# Mutational analysis of a minibinder against a bacterial N-acetyltransferase

The starting design was an 89-residue minibinder that laid two helices and a terminal loop against the [ribosomal protein bS18]-alanine N-acetyltransferase of Mergibacter septicus. All structures and binding outcomes described here were computed, and none was measured.

Target sequence: MSDLNITPLTLNDLPIILQIEQSSQVIPWRLQSFQECCTEQYINLKLTKNQEIIGYCICHHLLDEATLFNIAISPNFQAKGYGRLLLQYLNQQLQAKGCSTLWLEVRESNLAAQHLYQTIGFQTLTVRKEYYRTPDNGRENAVIMAYYF

Starting design: MSERARESAEAIIRYIVEIIELSRQLRRAIRRRAQGENPAEADQQIRRLLRLLKFLLILLQIEIRRFARDAADDGDDDGDYSIFTPFIF

The predicted pose of the binder on its target:
């Protein structure tokens, strides 16, 4: 039996969060970006398995609108349903707070994430041209998706 | 002005450009609705455009606050920095 928990992410978690970010994202956030999200307008969650942090999300919530700015699962735990679990838990929290819409943007090339979001119920609204930087100093499009509560 | 503040200013400008474009699309959709042309389709597009505008306005507000904070706290930032608005997976 594994001990899976989803709890609020805190400043003390950030060193581990940054390691996961650096190993899982195309262009990782810097520590300061995570620190700036530790305010009351954010719902930040960590997923732990046997007390080990294996995933997290950063979500802004203002009025009836929410935006998922970042979500990651540690590479050794990917493709096991943990990303879905974390996102479904976030949706439950946002619904309880009276949120009407959860927004996200995702790299056009990130087909796995887009598929996950679609199976959860996110709908594609539009594409923003050349929004994300790429490691080769180019840019790629962002797909804007929304989940309606 | 720090590099973070410059990136925020560029993001603000991009949001404003996108908001202006969506406003033009909204005006066209409202005109089509008033003319009676495919009213159910026009209503759906108006709702979609209003939701997108609301989303971008919230993102713009976040970026403006970030810009103001970075401009006030400016020291040389030795590292790479993140723009508050892009999703990274």
């Amino acid at each position: 039996m594994s001990d899976l928990n989803i709890t609020p992410l805190t400043l003390n978690d950030l060193p581990i969060i940054l390691q996961i970010e650096q190993s899982s994202q195309v262009i990782p956030w810097r520590l300061q970006s995570f620190q700036e999200c530790c305010t009351e307008q954010y719902i930040n969650l960590k997923l732990t398995k046997n007390q080990e942090i294996i995933g997290y999300c950063i979500c802004h919530h203002l009025l009836d609108e929410a935006t998922l700015f970042n979500i990651a699962i540690s590479p050794n735990f990917q493709a096991k349903g943990y990303g879905r679990l974390l996102l479904q838990y976030l949706n439950q929290q946002l619904q309880a707070k009276g949120c009407s819409t959860l927004w996200l943007e995702v790299r056009e090339s990130n087909l796995a994430a887009q598929h996950l979001y679609q199976t959860i119920g996110f709908q594609t609204l539009t594409v923003r041209k050349e929004y994300y930087r790429t490691p080769d100093n180019g840019r790629e499009n962002a797909v804007i998706m929304a989940y309606y509560f | 002005m720090s590099e973070r503040a410059r990136e925020s200013a560029e993001a603000i400008i991009r949001y404003i450009v996108e908001i202006i474009e969506l406003s033009r699309q909204l005006r066209r959709a409202i005109r089509r609705r008033a003319q009676g042309e495919n009213p159910a389709e026009a209503d759906q597009q108006i709702r979609r455009l209003l939701r997108l505008l609301k989303f971008l306005l919230i993102l713009l507000q976040i970026e403006i606050r970030r810009f103001a904070r970075d401009a006030a706290d400016d020291g040389d930032d030795d590292g790479d920095y993140s723009i508050f608005t892009p999703f990274i997976f």

The binder's first helix made largely polar contacts, including a salt bridge from its Glu18 to target Arg128. The second helix set Leu52, Phe55, Leu59 and Ile62 against target strands bearing Trp103 and Phe69, while its Lys54 and Arg66 paired with acidic target residues.

## 1. K54Y/I62S/I88V

Binder Lys54 formed salt bridges with target Asp64 and Glu65, Ile62 rested on target His60 and Phe69, and Ile88 met target Gln25. With K54Y/I62S/I88V, the predicted association deteriorated sharply. No reliable pose emerged, perhaps because a charge pairing and a hydrophobic contact were removed together.

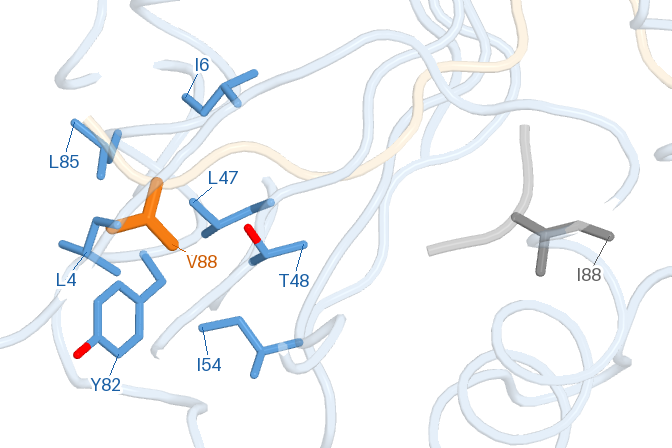
I88V overlaid on the earlier pose near target Leu4, Ile6 and Tyr82, with the old side chain gray, the new one orange and target residues blue. Only one of the repeated predictions is pictured each time, with dashes for its possible hydrogen bonds; some don't hold up in repeat predictions, and the text doesn't count them.

## 2. K54R/F87Y/F89K

This trial changed binder Lys54, beside the acidic pair, and loop residues Phe87 and Phe89, which lacked steady contacts. The variant was predicted to bind about as well as before. Arginine kept both salt bridges, suggesting that either positive side chain served, while the new loop residues only grazed the target.

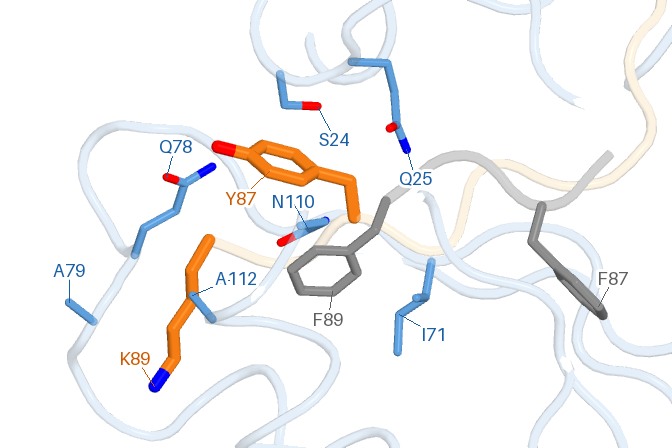
F87Y/F89K near target Gln25, Ile71 and Gln78.

## 3. P86Q

Binder Pro86, in the loop, lightly touched target Phe69, Glu105 and Tyr132. The modelled interface after P86Q was about as stable as before. Glutamine hydrogen-bonded to the backbone of target Leu68 and Phe69, a gain possibly offset by greater loop flexibility.

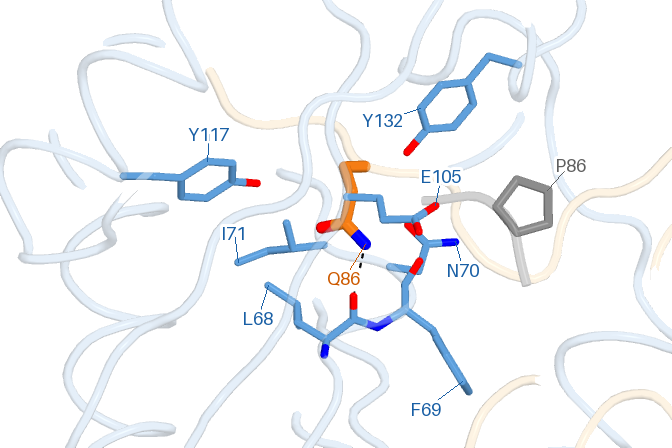
P86Q near target Leu68, Phe69 and Glu105.

## 4. F55V

Binder Phe55, in the second helix, lay against target Trp103, Glu105 and Ile144. F55V was predicted to reduce affinity greatly, and the binder could not be placed with confidence. The short, branched valine probably could not fill the space left by the ring.

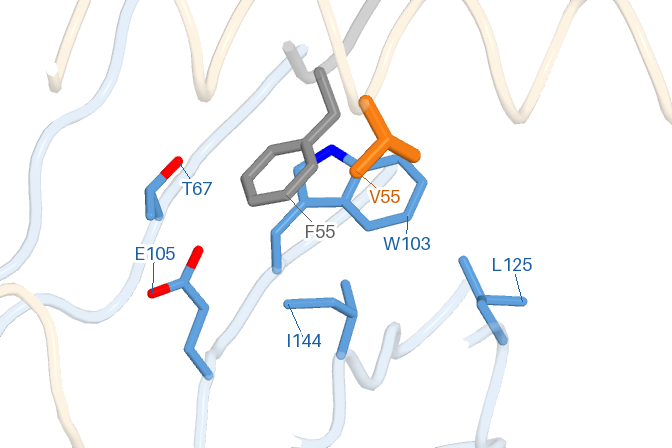
F55V near target Trp103, Glu105 and Ile144.

## 5. Y15F/D80F

Binder Tyr15 leaned on target Arg128, and loop residue Asp80 brushed target Arg30 and Arg133. With Y15F/D80F, the predicted association seemed to hold. Binder Phe15 preserved the Arg128 contact, implying that the hydroxyl was dispensable, while Phe80 scarcely reached target Ser33.

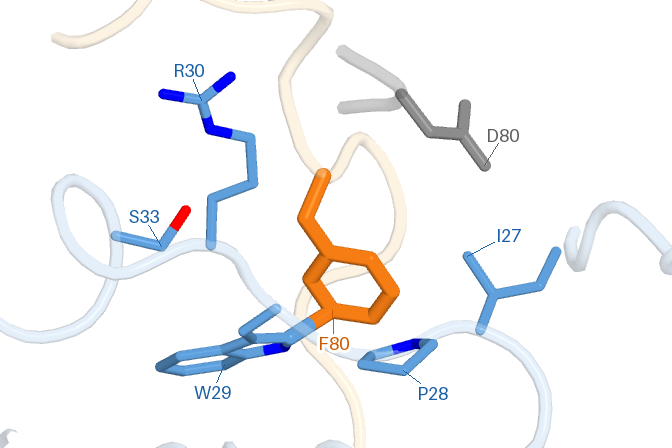
D80F near target Trp29, Arg30 and Ser33.

## 6. F55H

Histidine replaced binder Phe55 at its site against target Trp103, Glu105 and Ile144. The variant was predicted to bind better and replaced the starting sequence as the working design. His55 packed against target Thr67 and Trp103. Unlike valine, histidine retained a flat ring, and its polarity may have suited the neighbouring threonine and glutamate better than phenylalanine did.

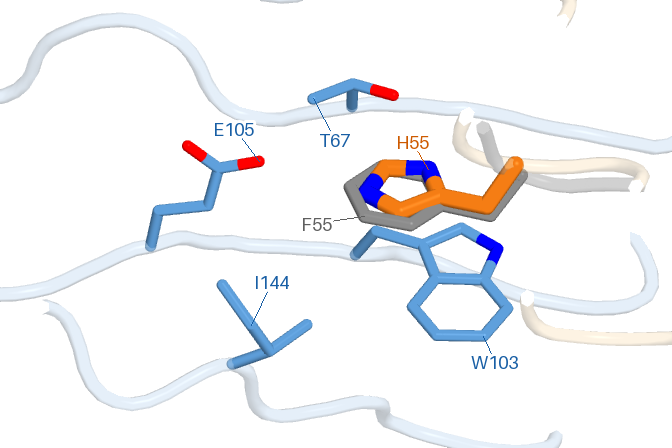
F55H near target Thr67, Trp103 and Glu105.

## 7. R14Q/I83Y/F84L

Binder Arg14 sat near the similarly charged target Arg139, while loop residues Ile83 and Phe84 had no steady partners. After R14Q/I83Y/F84L, the computed interface was about equally stable. The like-charge pairing disappeared and binder Leu84 met target Tyr132, without evident net benefit.

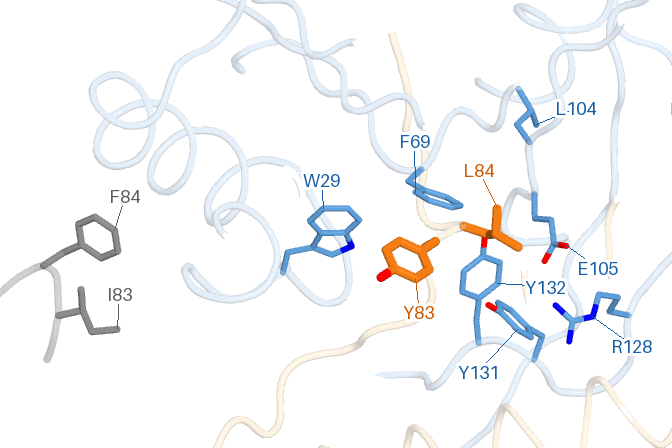
I83Y/F84L near target Tyr131 and Tyr132.

## 8. R4K/R14I/E18K

In the binder's first helix, Arg4 hydrogen-bonded to target Gln32, Arg14 lay near target Arg139, and Glu18 paired with target Arg128. R4K/R14I/E18K was strongly affinity-reducing in the prediction and yielded no dependable pose. Charge reversal beside Arg128 was a plausible cause, although it was not isolated.

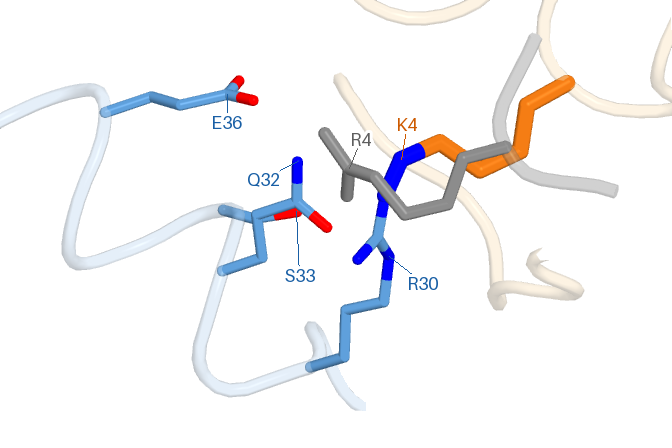
R4K near target Gln32 and Glu36.

## 9. Y15F/R51G/I83Y

Binder Tyr15 now packed against and hydrogen-bonded to target Tyr131, Arg51 lay on target Trp103 and Tyr148, and Ile83 had no steady contact. With Y15F/R51G/I83Y, the predicted association improved, and all three mutations entered the working design.

Binder Phe15 and Leu56 packed against target Arg128, and binder His55 gained a hydrogen bond to target Glu105. Since Y15F and I83Y had appeared in neutral combinations, removing the bulky Arg51 may have let the helix settle, though this was not tested alone.

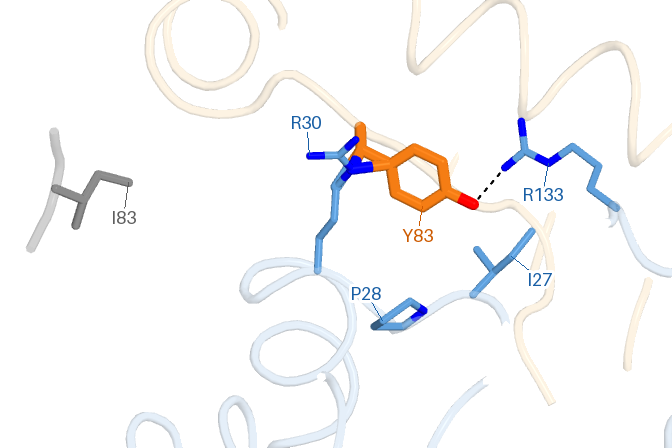
I83Y near target Arg30 and Arg133.

## 10. F15L/L52M/R69M

Binder Phe15 rested on target Arg128, Leu52 nestled among target Trp103, Leu125, Thr126 and Ile144, and Arg69 skimmed target Glu36. With F15L/L52M/R69M, the binder was expected to bind less well. Its Met69 packed against Glu36, but Leu15 hardly reached Arg128 and Met52 lacked the Ile144 contact. Either loss could have contributed.

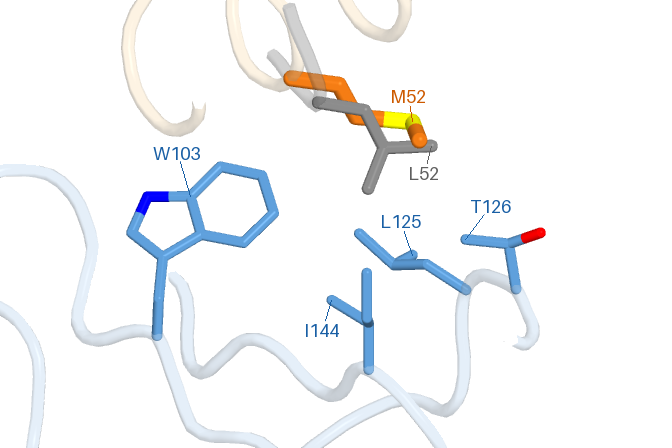
L52M near target Trp103, Leu125 and Ile144.

## 11. K54E/F84L

Binder Lys54 bridged target Asp64 and Glu65, whereas binder Phe84 had no lasting contact. The modelled interface after K54E/F84L was less stable, even though Leu84 reached target Phe69 and Glu105. Repulsion between the new glutamate and the acidic pair was the likely reason, consistent with the earlier tolerance of arginine.

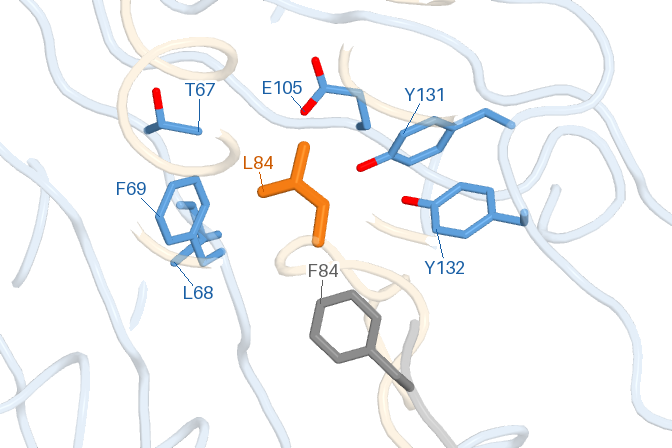
F84L near target Phe69 and Glu105.

## 12. I88A/F89I

The binder's last residues, Ile88 and Phe89, had no steady hold on the target. I88A/F89I was predicted to be affinity-neutral. Ala88 hydrogen-bonded through its backbone to target Gln25 and Ile71, and Ile89 packed against target Ala113, Leu116 and Tyr117. The contacts did not explain the lack of improvement.

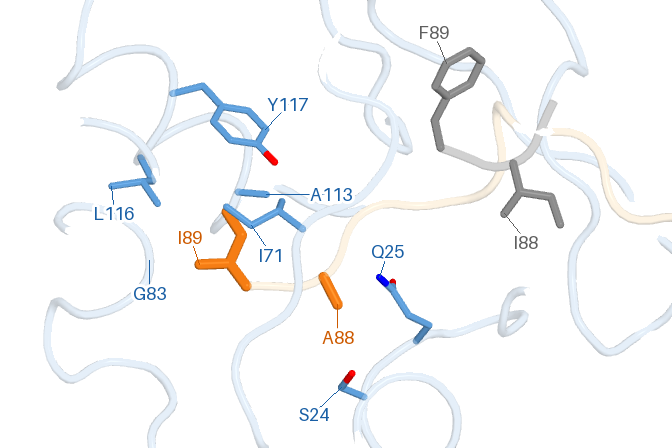
I88A/F89I near target Gln25, Ile71 and Leu116.

## 13. R14K/R48A

Binder Arg14 lay near target Arg139, while binder Arg48 packed against target Leu125 and hydrogen-bonded to its backbone. With R14K/R48A, the predicted association weakened. Lys14 hydrogen-bonded to the backbone of target Lys129 and Glu130, but binder positions 48 and 52 both lost their packing against Leu125, which probably outweighed that gain.

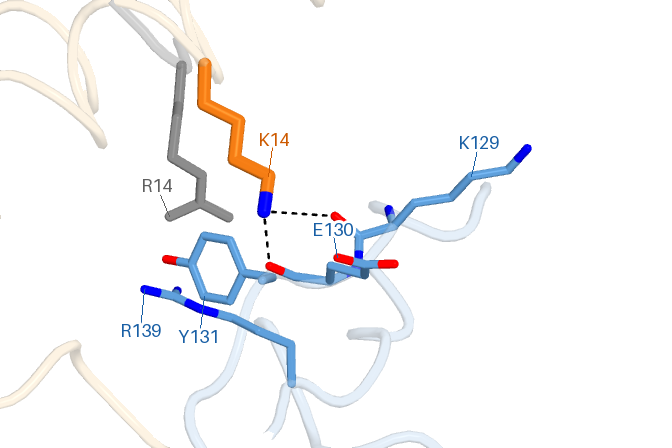
R14K near target Lys129, Glu130 and Arg139.

## 14. L52S

Binder Leu52 occupied the patch formed by target Trp103, Leu125, Thr126 and Ile144. With L52S, the binder was predicted to bind worse. Serine only grazed Trp103 and was presumably too small and polar for this largely hydrophobic surface.

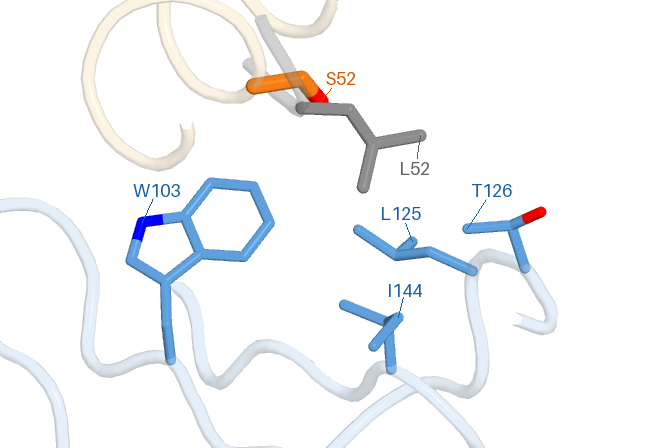
L52S near target Trp103, Leu125 and Thr126.

## 15. I88L

Binder Ile88 made no persistent contact in the working design. The computed interface after I88L was about as stable as before. Leucine merely brushed target Gln78 and Asn110, suggesting a peripheral position.

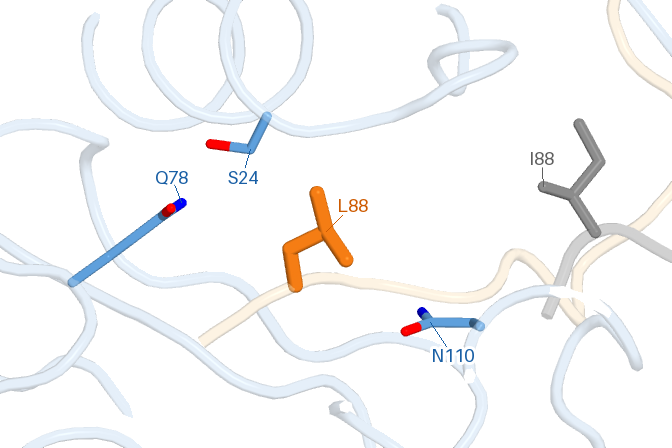
I88L near target Ser24, Gln78 and Asn110.

## 16. R48L/L56T

Binder Arg48 held target Leu125 through packing and a backbone hydrogen bond, and binder Leu56 lay against target Arg128. R48L/L56T was predicted to enhance affinity, and both mutations joined the working design.

Leu48 kept the Leu125 packing that alanine had lost, suggesting that nonpolar bulk mattered more there than the hydrogen bond. Thr56 scarcely met Arg128, and binder Phe15 gained contact with target Tyr131. The contributions of the two mutations could not be separated.

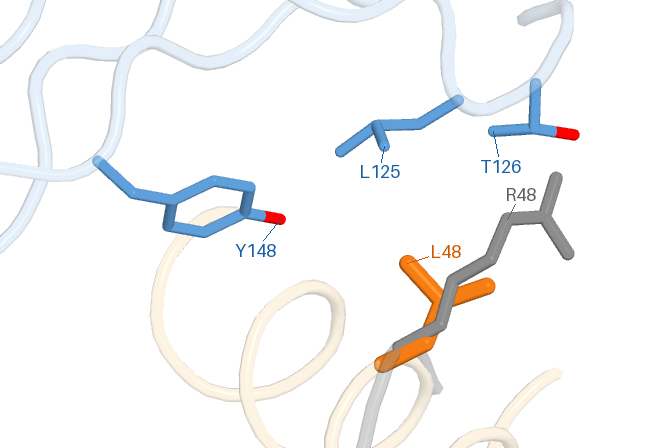
R48L near target Leu125, Thr126 and Tyr148.

## 17. F15L/F87Y

Binder Phe15 touched target Arg128 and Tyr131, whereas binder Phe87 had no steady partner. With F15L/F87Y, the predicted association deteriorated. The pose shifted, and neither new residue made a lasting contact. Because F15L also featured in trial 10, while F87Y was tolerated in trial 2, losing the ring at position 15 was the likelier cause.

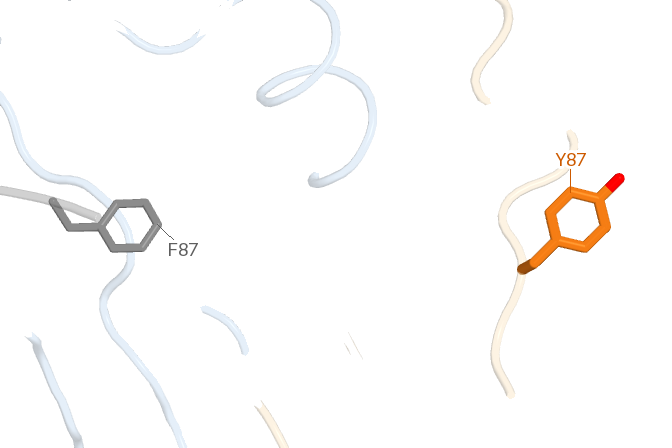
F87Y, with no target residue near enough to be drawn.

## 18. L59P/R66L

Binder Leu59 rested on target Phe69, and binder Arg66 formed a salt bridge with target Glu36. With L59P/R66L, the binder was predicted to bind far worse. Both new residues still touched the target, but the salt bridge vanished and the pose shifted, separating binder His55 from target Thr67. Proline may have distorted the second helix, compounding the lost charge pairing.

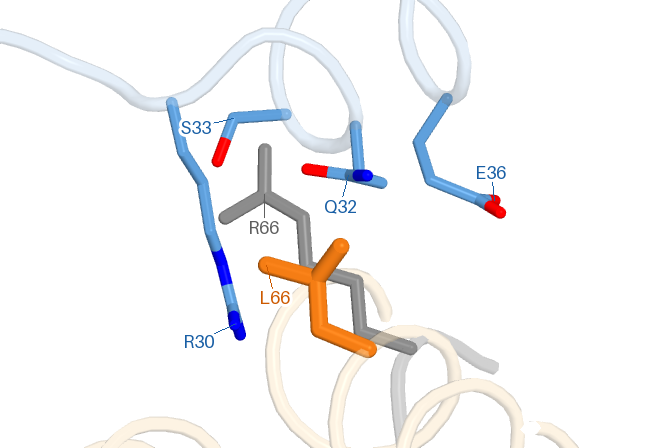
R66L near target Gln32 and Glu36.

## 19. E18R

Binder Glu18 lay along target Arg128 and formed a salt bridge with it. E18R was strongly affinity-reducing in the prediction. The new arginine made only glancing contact, and binder Leu52 and His55 each lost some packing. This single mutation supported the inference from trial 8 that Arg128 disfavored a positive neighbour here.

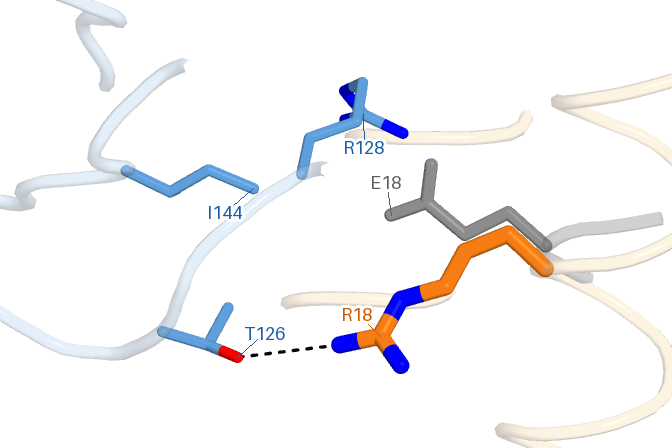
E18R near target Thr126, Arg128 and Ile144.

## The resulting design and the target's preferences

The best design came from trial 16 and carried Y15F/R48L/R51G/F55H/L56T/I83Y. It was predicted to bind far better than the starting design, and its interface was modelled with confidence.

Final design: MSERARESAEAIIRFIVEIIELSRQLRRAIRRRAQGENPAEADQQIRLLLGLLKHTLILLQIEIRRFARDAADDGDDDGDYSYFTPFIF

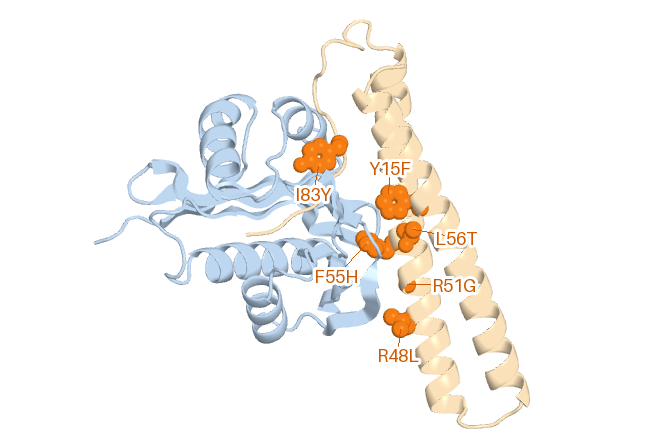
The final complex, with the target pale blue, the binder pale orange and side chains that differ from the start as orange spheres.

The predictions favored an unbroken second helix presenting nonpolar side chains to the target's strands: binder Leu48 against target Leu125, Leu52 against target Trp103 and Ile144, and Leu59 and Ile62 against target Phe69. Binder position 55 called for a ring, with histidine the best of those tried. Glycine at 51 and threonine at 56 accompanied gains, but only alongside other mutations.

Around this core, the predictions favored an aromatic residue at binder position 15 and an acidic one at 18, both facing target Arg128, and a positive residue at 54 facing target Asp64 and Glu65. Extra loop contacts brought no clear benefit. The changes to avoid were small side chains at 52 or 55 and a positive charge at 18, together with, on the weaker evidence of combined mutations, leucine at 15, alanine at 48, an acid at 54 and proline within the second helix.